# Minibinder variants against D-aminoacyl-tRNA deacylase

Target, bacterial D-aminoacyl-tRNA deacylase: MKAVIQRVKEASVSVDGKIISQINQGLLVLACVEKGDDEKIVDWMADKIVNLRIFPDPEGKFNLSLKNINGEVLLVSNFTICGQLKKGTRPSFHLAEDPAQAEAILKSLAEKIKQKGINVKEGVFKAYMDIALINDGPVTIILEKSNQKP

Starting binder: GKTLFTMKYEAPKSAKDALAVALRTMKNVVGPAPAAAGSYELEIRYDYNERAAHANLILESPEAIRIMREEIEKAIAKAKKEGGSLVVEERPHN

A model of the two together, with the target as the first chain:
Amino acid sequence: MKAVIQRVKEASVSVDGKIISQINQGLLVLACVEKGDDEKIVDWMADKIVNLRIFPDPEGKFNLSLKNINGEVLLVSNFTICGQLKKGTRPSFHLAEDPAQAEAILKSLAEKIKQKGINVKEGVFKAYMDIALINDGPVTIILEKSNQKP
Amino acid sequence: GKTLFTMKYEAPKSAKDALAVALRTMKNVVGPAPAAAGSYELEIRYDYNERAAHANLILESPEAIRIMREEIEKAIAKAKKEGGSLVVEERPHN
């Protein structure tokens, strides 16, 4: 599983000009499910997202997590994060999981984050989405965990 | 055993977009070994104040570890030539 995480003041997902999900302060999580992703990878990802110490304390030091600030998660499927570039400019997506399985795994991720006491909003799987955000910082984290064999 | 690579890449002062340069550079350094590894963990974080990307990469495959060592050597030399800095620490991980 690959994720790009952005600290936001606010974020929203729109489909066909309508806002379908939005959060205030928290994390925008753009995730790609890979072939071979399992519940252990989902557990690892959920734990990392919830426990990332990337919010400033009163002294401006990054000591606070989502839970400390009562922050939210906007979880969005983005299979293009799994894009592999060789020497050309055309990405390959052969590592990305099949759509139905990918949707099930992302729902499991959203549920595990919710079980940790975080409000989670979701995008629409396989929809064309307009994502609006205000970067808070910016602060960007890349998380990857894989069980795939070469 | 697992091997932990802890890395810090500081973007060149001349870089117009330090975030983009640092993240791309770090992804280019850490990318080849996971492609051979099968099992790995990667965390990359950008630090705006340092103009730097930090990475933690955990590998198990001896082949991936050899590839990573080769990529680190090339990337340290390239970073210095371009006015940036790459620092790497390697340790056993359990």
């Amino acid at each position: 599983m690959k994720a790009v995480i952005q600290r936001v003041k606010e974020a929203s997902v729109s489909v066909d000009g309508k806002i379908i999900s939005q959060i205030n302060q928290g994390l925008l999580v753009l995730a790609c499910v890979e072939k071979g992703d399992d519940e252990k990878i989902v557990d690892w990802m959920a734990d990392k997202i919830v426990n990332l110490r990337i919010f400033p304390d009163p002294e401006g030091k990054f000591n606070l997590s989502l839970k400390n600030i009562n922050g939210e998660v906007l979880l969005v499927s983005n299979f293009t994060i799994c894009g592999q570039l060789k020497k050309g400019t055309r990405p390959s997506f052969h590592l990305a999981e099949d759509p139905a399985q990918a949707e099930a795994i992302l729902k499991s991720l959203a549920e595990k984050i919710k079980q940790k006491g975080i409000n989670v909003k979701e995008g629409v799987f396989k929809a064309y989405m307009d994502i609006a955000l205000i970067n808070d910082g910016p602060v960007t984290i890349i998380l990857e965990k894989s069980n795939q064999k070469p | 055993g697992k091997t932990l690579f802890t890395m810090k890449y500081e973007a060149p002062k001349s870089a117009k977009d330090a975030l983009a340069v640092a993240l791309r550079t770090m992804k280019n350094v850490v990318g080849p070994a996971p492609a051979a590894a099968g099992s790995y963990e990667l965390e990359i974080r950008y630090d705006y104040n340092e103009r730097a990307a930090h990475a933690n990469l955990i590998l198990e495959s001896p082949e991936a570890i050899r590839i990573m060592r080769e990529e680190i050597e090339k990337a340290i030399a390239k970073a210095k030539k371009e006015g940036g800095s790459l620092v790497v620490e390697e340790r056993p991980h359990n």

All structures and binding outcomes here were computed, and none was measured.

## The binder strand opposite target E144 and K145

Design 1 applied Y40→N + E41→K to strand 2 of the starting binder, the initial incumbent. Y40 had hydrogen-bonded to target E144 and lain against S146, while E41 had hydrogen-bonded to target W44 and formed a salt bridge with K145. In this variant, the predicted hold on the target was far weaker. No reliable pose emerged. Lysine may have repelled target K145, but the lost aromatic ring could also have mattered.

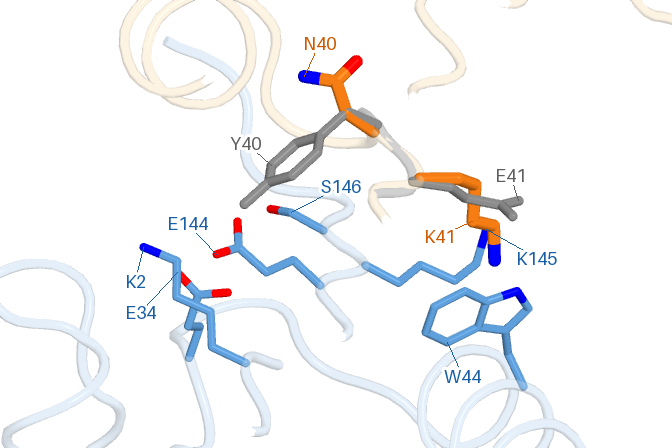
Y40→N + E41→K laid onto the incumbent's pose near target W44, E144 and K145, with old side chains gray, new ones orange and target residues blue. Throughout, dashed lines are the polar contacts of just the one model drawn; the text counts only contacts that most of the models share.

Design 2 combined Y40→H + E43→L + R45→E. Along the strand from the Y40 contact with target E144, binder E43 had paired with target K48, and R45 had rested on target I141. These mutations were a setback for predicted binding. The binder's placement became uncertain, perhaps partly because leucine could not keep the salt bridge.

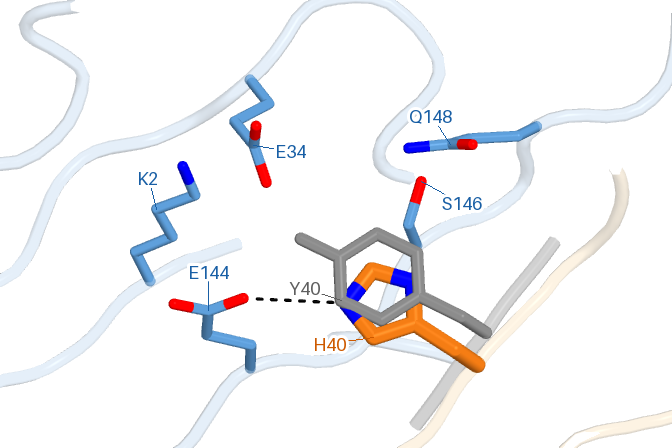
Y40→H beside target E144, S146 and Q148.

Design 3 carried K27→W + R45→Y, replacing the helix 1 lysine that paired with target E144 and the arginine over target I141. According to the model, the pair likely diminished binding greatly. No dependable complex was found, so lost charge pairing and crowding by the rings remained only possible causes.

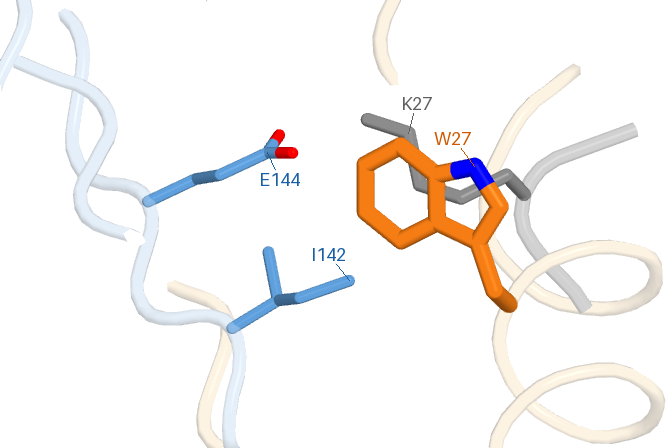
K27→W near target I142 and E144.

## Helix 1 and the turn into strand 2

Design 4 made A36→I + G38→S + E41→L. Helix residue A36 had grazed target P150, the loop backbone at G38 had hydrogen-bonded to target S146, and E41 had engaged target W44 and K145. The modelled grip was much weaker, with no clear pose. Leucine could not reproduce the glutamate's polar bonds, and the turn may also have been disturbed.

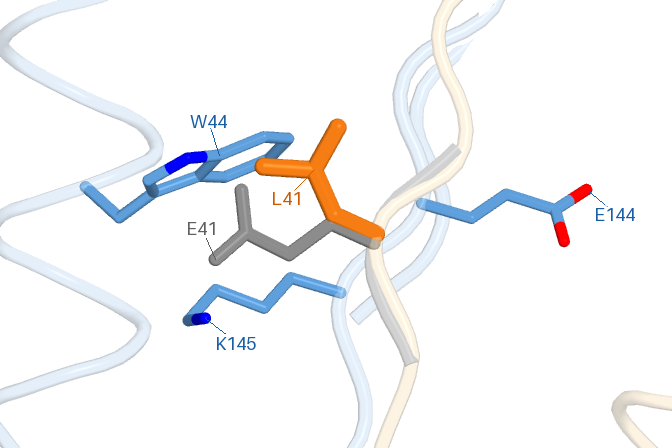
E41→L laid onto the incumbent's pose beside target W44, E144 and K145.

Design 5 tried A35→L + E43→V. A35 in helix 1 had made no lasting target contact, whereas E43 had met target K48 and L143. Introduced together, the mutations set predicted binding back and left the pose unresolved. As in design 2, a hydrophobic residue had displaced the partner of target K48, suggesting that this salt bridge was useful.

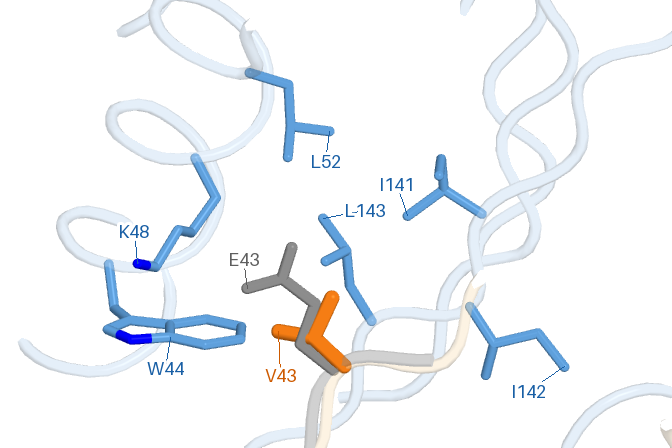
E43→V among target K48, L52 and L143.

Design 6 used G38→A + R45→E, changing the glycine bonded to target S146 and the arginine on target I141. The calculation pointed to a large loss of binding and gave no trustworthy pose. The turn may have needed glycine's backbone freedom, or a carboxylate may have suited the nonpolar I141 surface poorly.

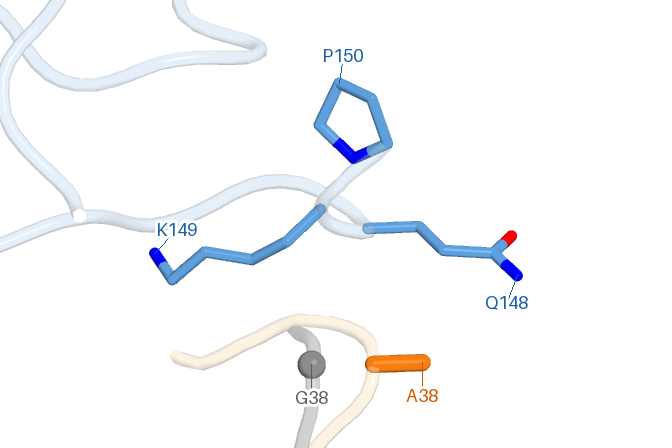
G38→A near target Q148, K149 and P150.

Design 7 introduced L23→V + L42→M. L23 in helix 1 had lacked a steady target partner, while L42 had met target E144 through both backbone and side chain. The variant's computed hold was weaker, and its position was uncertain. Both mutations preserved hydrophobic character, so side-chain shape may have mattered.

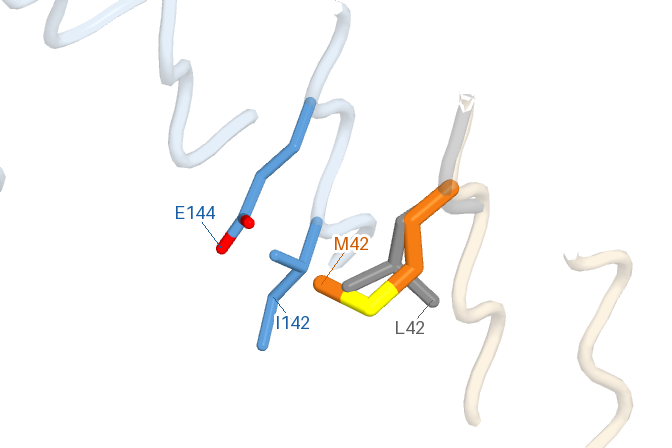
L42→M beside target I142 and E144.

Design 8 brought together G38→D + Y40→A + Y46→G. The backbones of G38 and Y40 had bonded to target S146, and that of Y46 to target T140. The combination was a major setback for predicted binding, with no convincing pose. Although backbone bonds need no particular side chain, removing both rings and putting glycine in the strand probably loosened the structure presenting them.

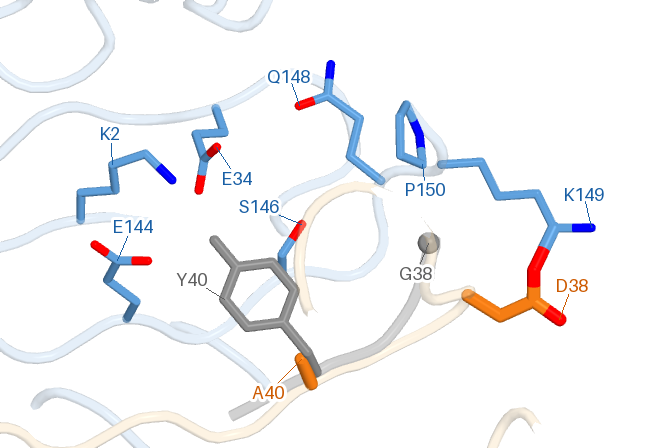
Y40→A + G38→D near target E144, S146 and Q148.

Design 9 paired A36→M + L42→S. A36 had brushed target P150, and L42 had lain along target E144. From what the model showed, binding likely fell sharply, and no pose was well supported. Serine may have removed hydrophobic support for the strand, though its effect was not isolated. The starting binder remained the incumbent.

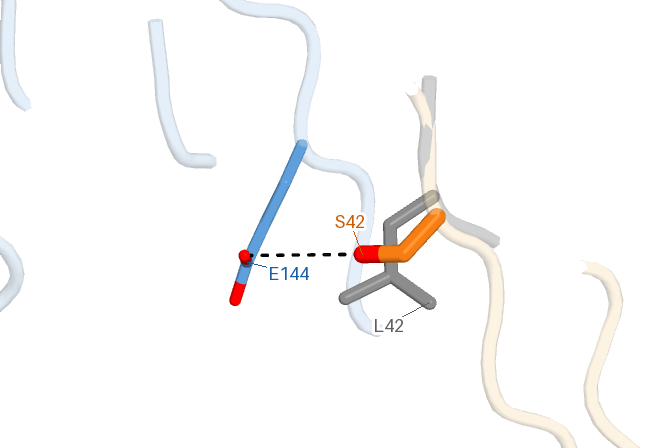
L42→S opposite target E144.

## The strand pairing around target I141 and I142

Design 10 made P34→V + R45→I. P34 in helix 1 had made no persistent target contact, and R45 had leaned on target I141. In this variant, the predicted hold was far stronger, and it became the incumbent.

Binder I45 covered target I54 as well as I141, while V34 only skimmed target E144. Elsewhere, L23 settled against target T140, S39 hydrogen-bonded to the backbone of target S146, and Y48 reached target G137. Isoleucine favors strands and plausibly fitted this nonpolar patch better than arginine, glutamate or tyrosine. Removing proline may also have steadied the helix, so neither mutation could take sole credit.

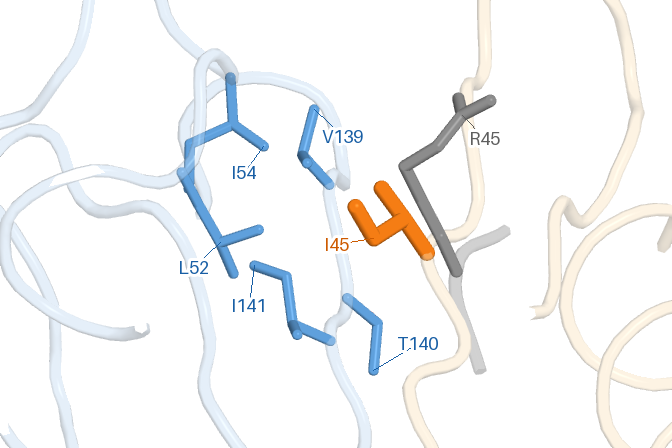
R45→I among target L52, I54 and I141.

Design 11 added Y40→S + E41→Y to that incumbent. Y40 had still contacted target E144 and S146, and E41 target W44 and K145. The pair was a severe setback for modelled binding and yielded no reliable pose. As in design 1, losing the ring at 40 together with the acid at 41 seemed costly.

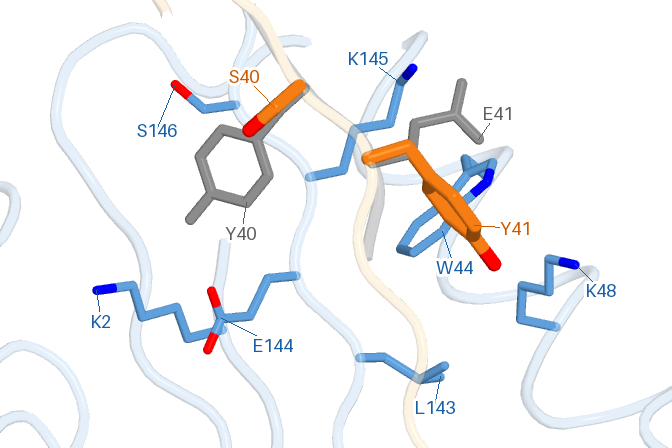
Y40→S + E41→Y laid onto the incumbent's pose near target W44, E144 and K145.

Design 12 carried E43→Y + I44→Y. E43 had formed the salt bridge to target K48, and I44 had met target I142 with backbone and side chain. The model indicated that binding likely dropped steeply.

Binder Y43 lay against target L52, I141 and L143 but gave up the salt bridge. Y44 kept its contacts with target I142, and I45 gained target V139. However, helix residues L19, L23 and K27 lost their packing against target P138, T140 and I142, respectively. The added bulk may have pushed helix 1 away, outweighing the local gains.

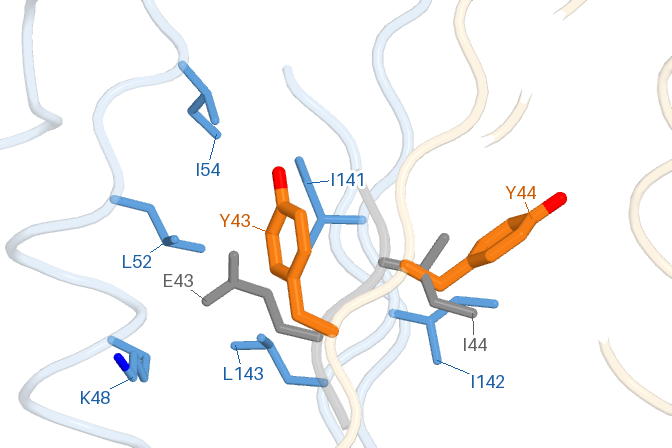
E43→Y + I44→Y near target K48, L52, I142 and L143.

Design 13 combined I44→Y + I45→S + E60→G. I44 had touched target I142, I45 had covered target I54 and I141, and loop residue E60 had formed a salt bridge with target K149. The expected hold was far weaker, with no settled pose. Crowding at 44, lost hydrophobic contact at 45 and the missing charge at 60 could each have contributed.

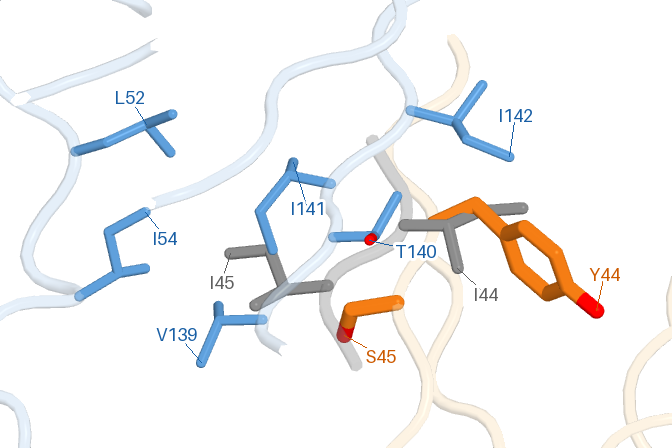
I44→Y + I45→S near target I54, I141 and I142.

## The loops flanking strand 2

Design 14 applied S39→G + Y48→P to design 10, still the incumbent. S39 had bonded to the backbone of target S146, and Y48 had spanned target G137, P138 and V139. The mutations improved predicted binding and were carried forward.

Binder G39 only brushed target S146, N147 and Q148, while P48 stayed against target P138 and V139. These contacts did not explain the gain, although proline may have stiffened its loop in a suitable shape.

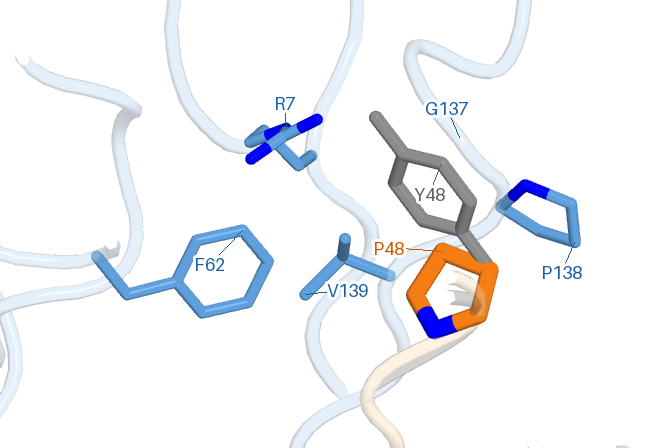
Y48→P beside target G137, P138 and V139.

Design 15 added L19→H + G39→A + I65→K. L19 had rested on target P138, G39 had lightly touched target S146 through Q148, and I65 in helix 2 had lacked a stable target contact. By the model's account, the set likely enhanced binding, and it became the incumbent.

Binder H19 retained target P138 and added a hydrogen bond to T140. A39 nestled against target N147 and made a backbone hydrogen bond with Q148, while K65 found no steady partner. The new bonds offered a plausible explanation, but no mutation was tested alone.

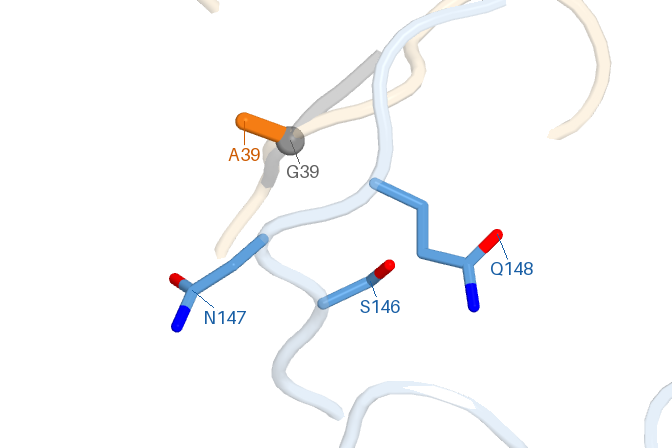
G39→A beside target S146, N147 and Q148.

## The whole interface

Design 15 was the best overall, with predicted binding far better than that of the starting binder and a confidently modelled interface. It carried L19→H + P34→V + S39→A + R45→I + Y48→P + I65→K.

Its sequence: GKTLFTMKYEAPKSAKDAHAVALRTMKNVVGPAVAAAGAYELEIIYDPNERAAHANLILESPEAKRIMREEIEKAIAKAKKEGGSLVVEERPHN

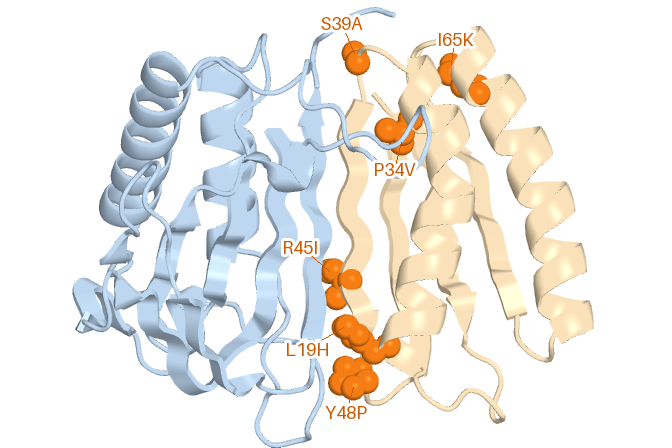
The final complex, with the target pale blue, the binder pale orange and side chains that differ from the start as orange spheres.

The predictions favored a binder strand whose backbone at 40, 42, 44 and 46 paired with target S146, E144, I142 and T140. The preferred side chains were tyrosine at 40 and 46, leucine at 42, isoleucine at 44, and glutamates at 41 and 43 facing target K145 and K48. Position 45 did best as a branched hydrophobic residue against target I54 and I141.

Around that strand, the best model placed a hydrogen-bonding H19 and a nonpolar L23 against target T140, and a positive K27 against target E144. It kept small residues at 38 and 39, with D47 on target F62 and P48 on target G137 through V139.

The predictions disfavored combinations that removed the salt bridges, replaced G38 or Y40, put tyrosine at 44, or left an acidic or small polar residue at 45. Because every variant changed more than one position, these individual preferences remained inferences.